# Side-chain choices in a minibinder for a transglutaminase superfamily protein

The starting design is a helical, 65-residue minibinder, and its target is a transglutaminase superfamily protein from Gammaproteobacteria.

Target sequence: MNNFARIRCGFSSPEAVSQYMQDNLKYATKEQKQASKIYGCWWKTPEETYCDGFGFCYDLASFALECLLCSNLAHANILFVAWGDWGKDSNAGHFVCTYRIDSFYYCIDNGYLKGPYSFDQLLQVTARNRAIHTHRFIESDHIHYHLKYQEMGCFLED

Starting design: MTAKEKLKKVVELVDSGNDEEADKILDTATADELSDMILLLHIYYDAEDNPDVYKKLVEALSEKQ

Backbone model:
């Protein structure tokens, strides 16, 4: 069992997951974004994110999700929101890991734990207070529907 | 066609300048399918690289609400 297999199930709280991410993971650079597009490793597994030490918003959300589930800390999902004006924003969507305690929502947003929120507040914080076009939950039992290289290959190879 | 298949077709049509045919596909999509296509655009194509498709999806979704 590698260090990630041992680490991901050993967190004591969502705060510990967040602190680990802030200490050990970085948001991907422009150079890393370009390499990810060329090699088709755009959407990483939690283990890949652990090994690389960086990711984009989905990679970081997926990492947080795995840690929360494996450590039995929360029933968590991925939240996607889309926003943006016509052609003005290059970044028109965002992914966070989210979970709920009673009626309050929390999220781990690029490694930063935030909350408590109402659902509407969660959406607005995730969207950086911009006008939201739509949102989607990706439930944890559908993580295998997250993009893998073989699915990315289908779009890139044609 | 699934939402993924619709999105692939729309991206191909917009890339080849066939906006009218892309719009026909979008007219057949439900609000749920359009929201799924927006998610899939971010996942499969990077919406930053496909601003015209993103705009079409958002406009089509707003018309279904």

The structures and effects on binding described here are a prediction model's presumably reasonable guesses, and none has been measured.

Binder helix 3 lies across the target's strands, setting Ile38, Leu39, His42 and Ile43 against a hydrophobic patch around target Phe80 and Phe95. At one end, binder Asp32 and Asp36 pair with target Arg136. At the other, an acidic binder loop meets target Lys33 and Lys37. Helices 1 and 4 add flanking contacts.

Each design is made from, and compared with, the best so far, called the parent. Mutations carry forward only when their design becomes the parent.

## 1. His42→Met and Glu59→Ala

Binder His42 rests on target Phe80 and hydrogen-bonds to the backbone of target Ala92 and Gly93, while Glu59 grazes target Trp86. Together the mutations are predicted to destabilize the complex. Met42 keeps the packing but loses the hydrogen bonds, and Ala59 makes no lasting contact. Histidine's polar ring probably anchors the helix in a way methionine cannot.

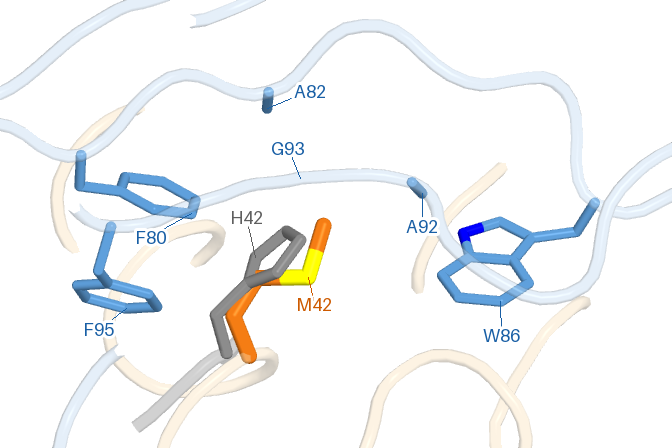
His42→Met near target Phe80, Ala92 and Gly93, with the old side chain gray, the new one orange and target residues blue. Dashes in these pictures mark polar contacts in a single prediction; the text goes by what most predictions agree on, which may be fewer bonds.

## 2. Leu39→Phe and Asp46→Ile

Binder Leu39 nestles among target Phe80, Phe95, Arg136 and Ile138, and Asp46 forms salt bridges with target Lys33 and Lys37. The prediction is a strongly destabilized complex. Phe39 reaches target Trp43 and Tyr149 but leaves Arg136, as does binder Asp32. Ile46 retains only packing against target Lys37. The larger ring may displace the helix, although the lost charge could also matter.

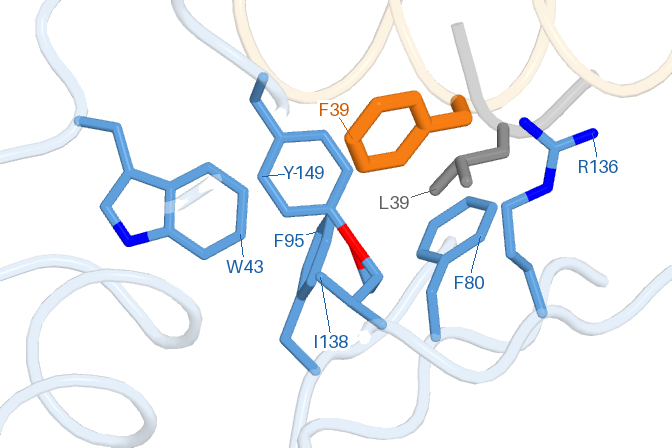
Leu39→Phe among target Trp43, Phe80, Phe95, Arg136, Ile138 and Tyr149.

## 3. Tyr45→Ala and Leu61→Tyr

Binder Tyr45, in the loop, has no consistent partner, and Leu61, in helix 4, brushes target His133 and Thr134. This pair is predicted to destabilize the complex. Tyr61 settles against target Thr134, while binder Ser35 loses its hydrogen bond there and Asp32 releases target Arg136. The bulky tyrosine may disturb these polar links, outweighing packing gained elsewhere.

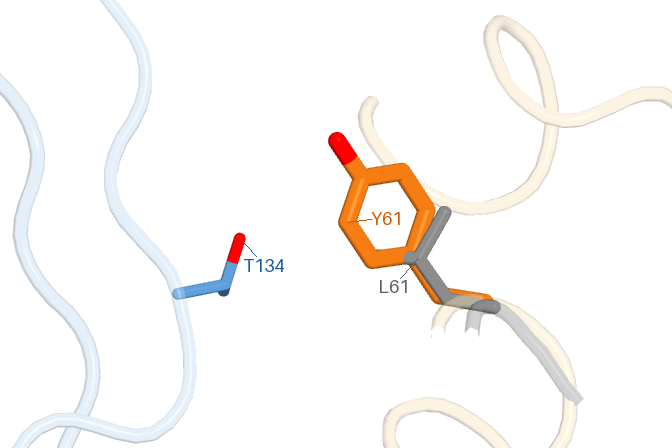
Leu61→Tyr beside target Thr134, with the old binder superimposed on the new pose.

## 4. Ser35→Lys and His42→Ser

Binder Ser35 hydrogen-bonds to target Thr134, and His42 holds the target backbone at Ala92 and Gly93. Replacing both is predicted to destabilize the complex severely. The binder can no longer be placed reliably, so its new contacts are unknown. Plausibly, lysine is too long for the first site and serine too short for the second.

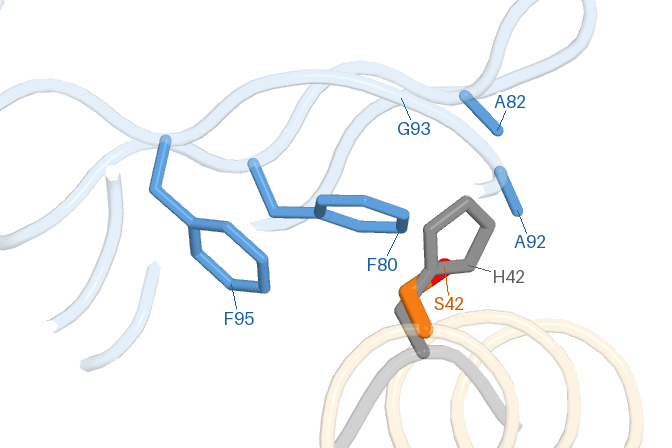
His42→Ser with target Phe80, Ala92, Gly93 and Phe95.

## 5. Asp49→Tyr and Leu61→Thr

In the binder's loop, Asp49 pairs with target Lys37, while Leu61 lies just within reach of target His133 and Thr134. A large destabilization is predicted. Tyr49 leans on the lysine without a salt bridge, Thr61 only skims target His133, and binder His42 loses its packing against target Ala92. The missing charge pair is a likely contributor.

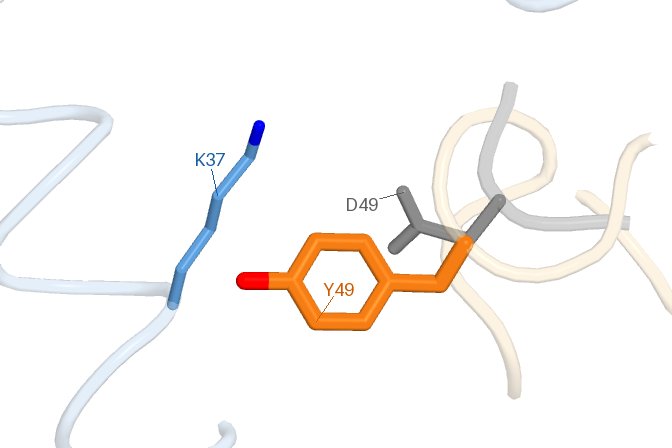
Asp49→Tyr next to target Lys37.

## 6. Lys4→Ala, Ile43→Met and Lys55→Asn

Binder Lys4 rests on target Phe155, Ile43 on target Trp43 and Phe95, and Lys55 on target Trp86. The combination is predicted to stabilize the complex, and this design becomes the parent.

Met43 keeps the old contacts, including a backbone hydrogen bond to target Trp43, and also reaches target Tyr58. Asn55 hydrogen-bonds to target Asp89 and Asn91, while Ala4 hardly meets the target. Flexible methionine may fill the aromatic pocket better, and an amide suits the polar target loop, but the credit cannot be divided.

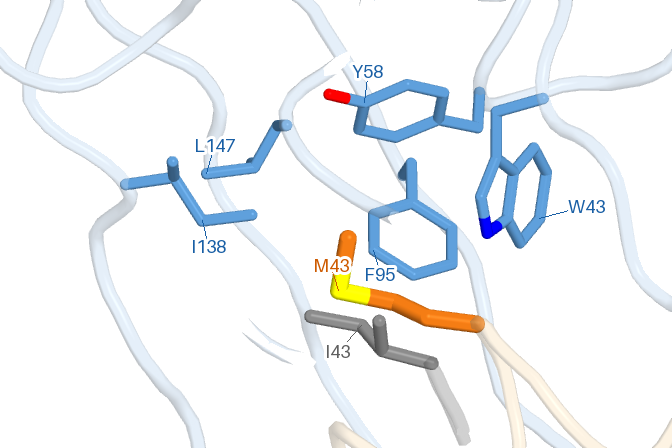
Ile43→Met among target Trp43, Tyr58 and Phe95.

## 7. Tyr44→Phe and Tyr45→Glu

In the new parent, both binder tyrosines touch target Met152, and Tyr44 hydrogen-bonds to the backbone of target Lys148. The mutations are predicted to destabilize the complex greatly. The binder shifts, with Phe44 lying along target Leu147, Lys148, Tyr149 and Met152, and Glu45 hydrogen-bonding to target Tyr149. Binder Met43 leaves target Phe95, suggesting that the new contacts come at the expense of central packing.

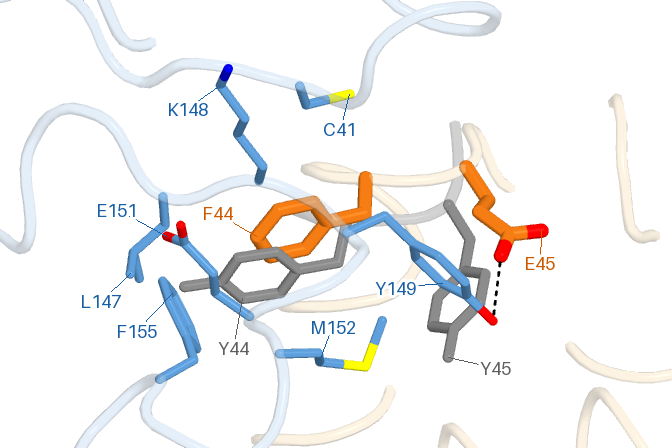
Tyr44→Phe and Tyr45→Glu near target Leu147, Lys148, Tyr149 and Met152.

## 8. Ala4→Arg, Ile38→Lys and Val58→Thr

Binder Ala4 grazes target Met152 and Phe155, Ile38 covers target Phe80 and Thr134, and Val58 meets target His133. Here the predicted destabilization is large, and no dependable binding arrangement emerges. Forcing lysine's charge against the hydrophobic patch is a reasonable suspect, though the other mutations may contribute.

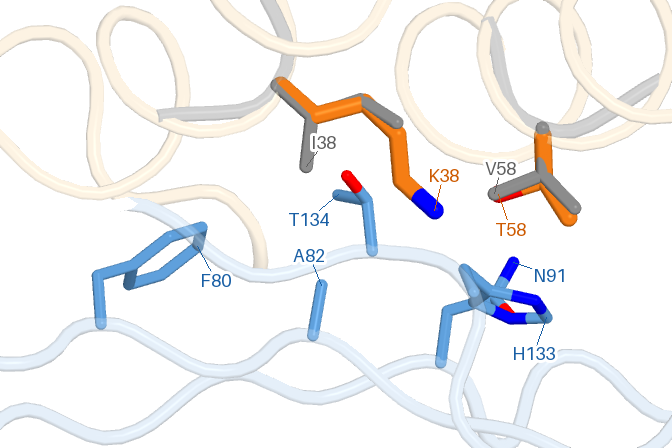
Ile38→Lys and Val58→Thr, overlaid on the parent's pose, near target Phe80, His133 and Thr134.

## 9. Ser35→Ala and Tyr44→Leu

Binder Ser35 hydrogen-bonds to target Thr134, and Tyr44 to the backbone of target Lys148. These substitutions are predicted to destabilize the complex. Ala35 still touches the threonine, and Leu44 contacts target Tyr149, Met152 and Cys154. Neither side chain can hydrogen-bond, and the new packing apparently does not compensate.

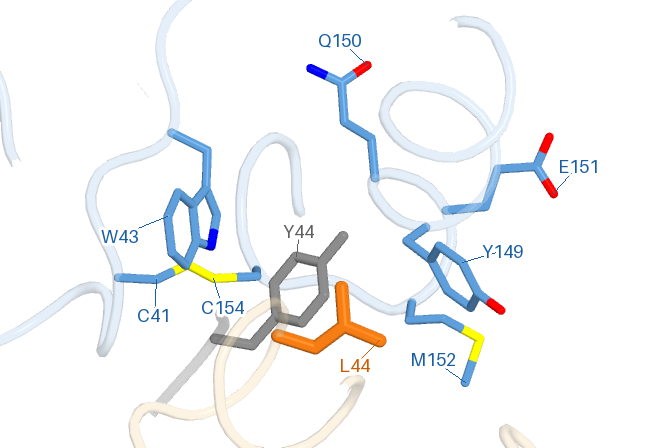
Tyr44→Leu beside target Tyr149, Met152 and Cys154.

## 10. Leu40→Asn, His42→Gln and Tyr44→Met

Binder Leu40 brushes target Met152, which Tyr44 contacts more fully. His42 sits against target Phe80 and Phe95 and bonds to the backbone of target Gly93. Changing all three is predicted to destabilize the complex sharply. The binder's placement becomes too uncertain for contacts to explain why, but losing the histidine ring is again a plausible cause.

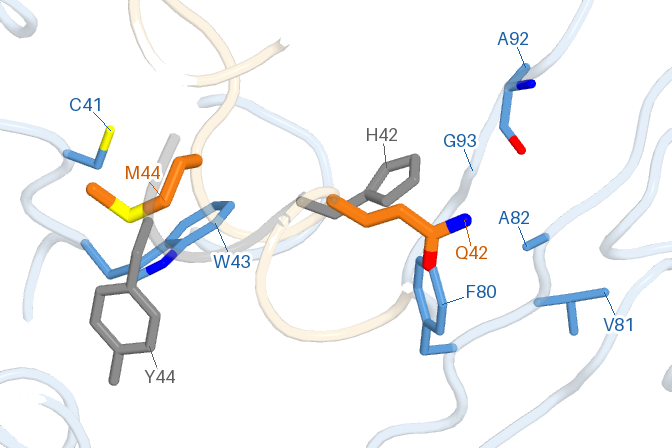
Tyr44→Met and His42→Gln, overlaid on the parent's pose, near target Trp43, Phe80 and Gly93.

## 11. Leu39→Ala and Leu61→Asn

Binder Leu39 spans target Phe80, Phe95, Arg136 and Ile138, and Leu61 in this parent rests on target Thr134. The complex is predicted to be much less stable. Ala39 reaches only the phenylalanines, and Asn61 makes only glancing contact. Alanine probably leaves a hollow in the middle of the interface.

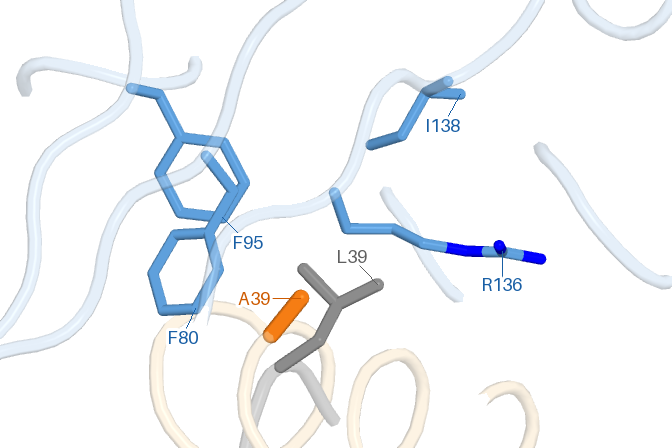
Leu39→Ala facing target Phe80, Phe95, Arg136 and Ile138.

## 12. Glu5→Asp and Asp36→Ser

Binder Glu5, in helix 1, scarcely reaches target Phe155, whereas Asp36 forms a salt bridge with target Arg136. The pair is predicted to destabilize the complex substantially. Asp5 has no lasting contact, and binder Ser36 holds the arginine only by a hydrogen bond. Since position 5 is peripheral, the lost charge at 36 is the likelier cause.

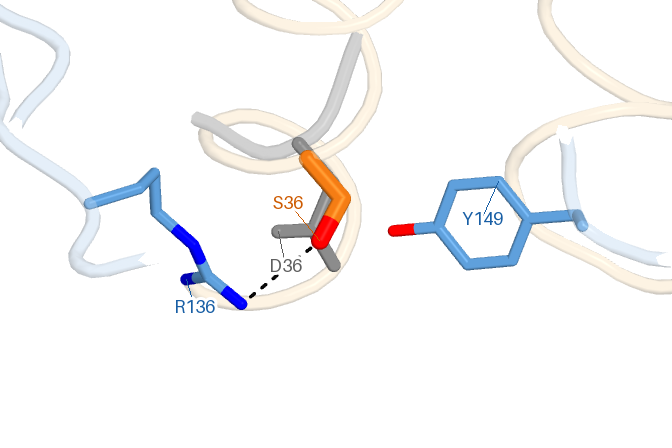
Asp36→Ser with target Arg136 and Tyr149.

## 13. Ser35→Asp and Asp36→Glu

These helix 3 neighbors engage target Thr134 and Arg136, respectively. Strong destabilization is predicted. Asp35 keeps the hydrogen bond to the threonine but not the packing, and Glu36 switches to target Lys148. Charge alone seems insufficient at binder position 36, because side-chain length may decide which partner it finds.

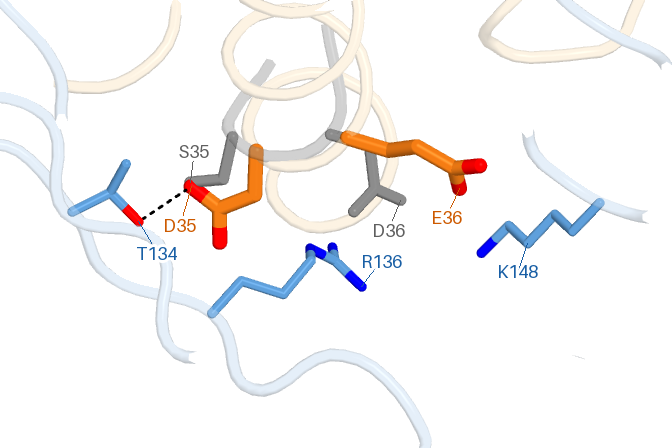
Ser35→Asp and Asp36→Glu with target Thr134, Arg136 and Lys148.

## 14. Leu39→Phe and Tyr45→Trp

Binder Leu39 occupies the patch around target Phe80 and Phe95, and Tyr45 touches target Met152. Enlarging both is predicted to destabilize the complex heavily. Phe39 trades target Phe95 for Phe155, and Trp45 adds target Tyr149. As in design 2, binder Asp32 lets go of target Arg136, which suggests that phenylalanine is too large here.

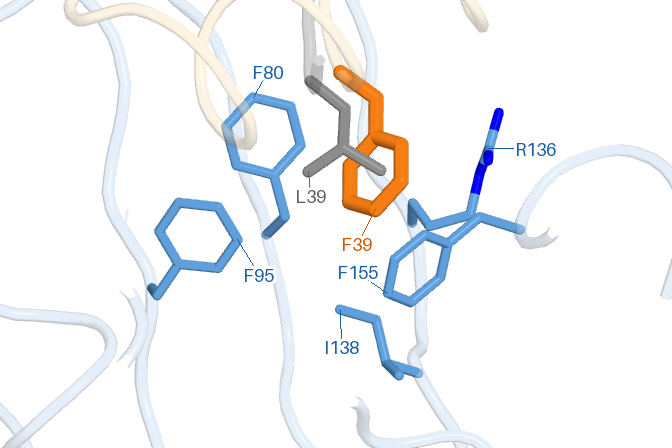
Leu39→Phe among target Phe80, Phe95, Arg136, Ile138 and Phe155.

## 15. Tyr44→Ile and Val58→Ala

Binder Tyr44 contacts target Met152 and the backbone of Lys148, while binder Val58 lies against target His133. The changes are predicted to stabilize the complex, and both pass into the new parent.

Ile44 fits against target Cys41, Met152 and Leu156. Ala58 still touches target His133, now joined by binder Leu61. Branched isoleucine may suit this nonpolar surface, or alanine may let helix 4 settle closer. Phenylalanine, leucine and methionine at 44 each came with other mutations, so they cannot be ranked directly against isoleucine.

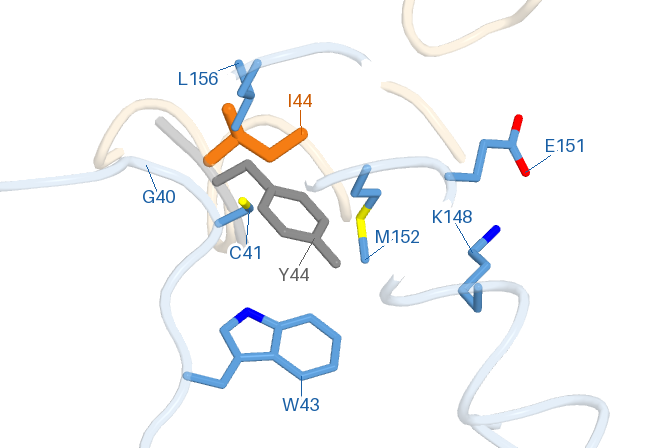
Tyr44→Ile near target Cys41, Lys148, Met152 and Leu156.

## 16. Thr2→Gln, Asp36→Thr and Leu61→Gln

Binder Thr2 has no regular partner, Asp36 pairs with target Arg136, and Leu61 covers target His133 and Thr134. The prediction is a major loss of stability, with no trustworthy pose. Removing a salt bridge and a hydrophobic contact together could account for it.

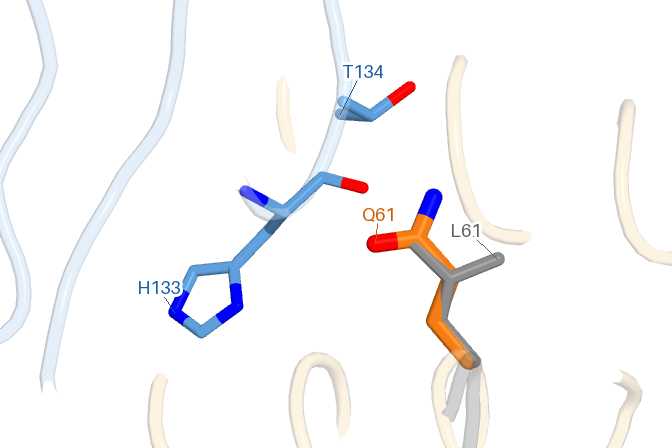
Leu61→Gln, overlaid on the parent's pose, beside target His133 and Thr134.

## 17. Asp46→Trp and Asn50→Tyr

In the binder's loop, Asp46 pairs with target Lys33 and Lys37, and Asn50 makes no persistent contact. These mutations are predicted to stabilize the complex, and both are kept.

Trp46 lies against target Lys33, Ser36, Lys37 and Phe56, while Tyr50 still lacks a steady partner. Binder Glu48 gains a salt bridge to target Lys37. The broad indole probably covers the lysines' hydrocarbon stems while neighboring acids satisfy their charges, though an indirect role for Tyr50 remains possible.

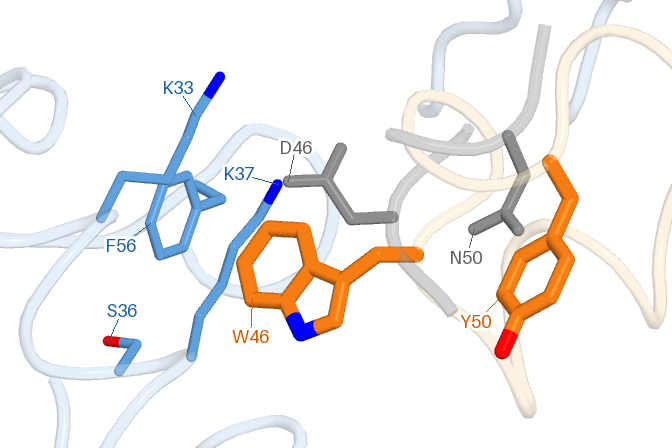
Asp46→Trp and Asn50→Tyr with target Lys33, Ser36, Lys37 and Phe56.

## What the target wants from a binder

The best design overall is design 17: MTAAEKLKKVVELVDSGNDEEADKILDTATADELSDMILLLHMIYWAEDYPDVYNKLAEALSEKQ

It carries Lys4→Ala, Ile43→Met, Tyr44→Ile, Asp46→Trp, Asn50→Tyr, Lys55→Asn and Val58→Ala. Its complex is predicted to be far more stable than the starting one, with a confidently modelled interface.

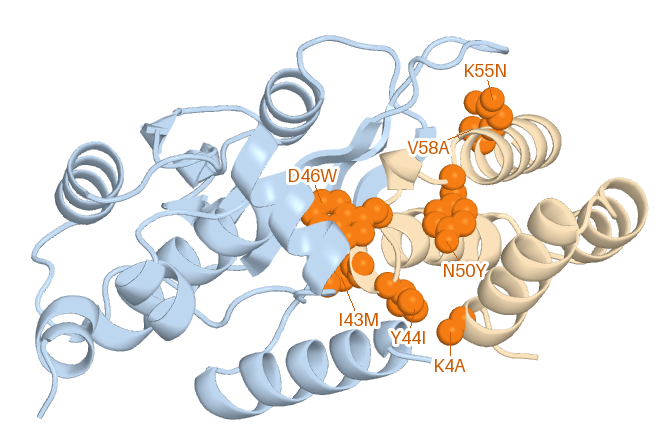
The final complex, with the target pale blue, the binder pale orange and side chains that differ from the start as orange spheres.

The predictions favor a closely fitted helix 3, with Ile38, Leu39 and Met43 on the target's aromatic patch and His42 both packing there and bonding to the backbone of target Gly93. Alongside, they favor a small hydroxyl at binder position 35 for target Thr134, and aspartates at 32 and 36 for target Arg136.

Around this core, the favored binder meets target Lys33 and Lys37 with a large aromatic at 46 and acids at 48 and 49. It has isoleucine at 44, Tyr54 and Asn55 facing target Asn91, and a small residue at 58 with leucine at 61 over target His133.

Because mutations always come in groups, these preferences are inferences. With that caution, the predictions argue against resizing binder Leu39, replacing His42, putting charge at 35 or 38, altering Asp36 or Asp49, and making position 61 polar or bulky.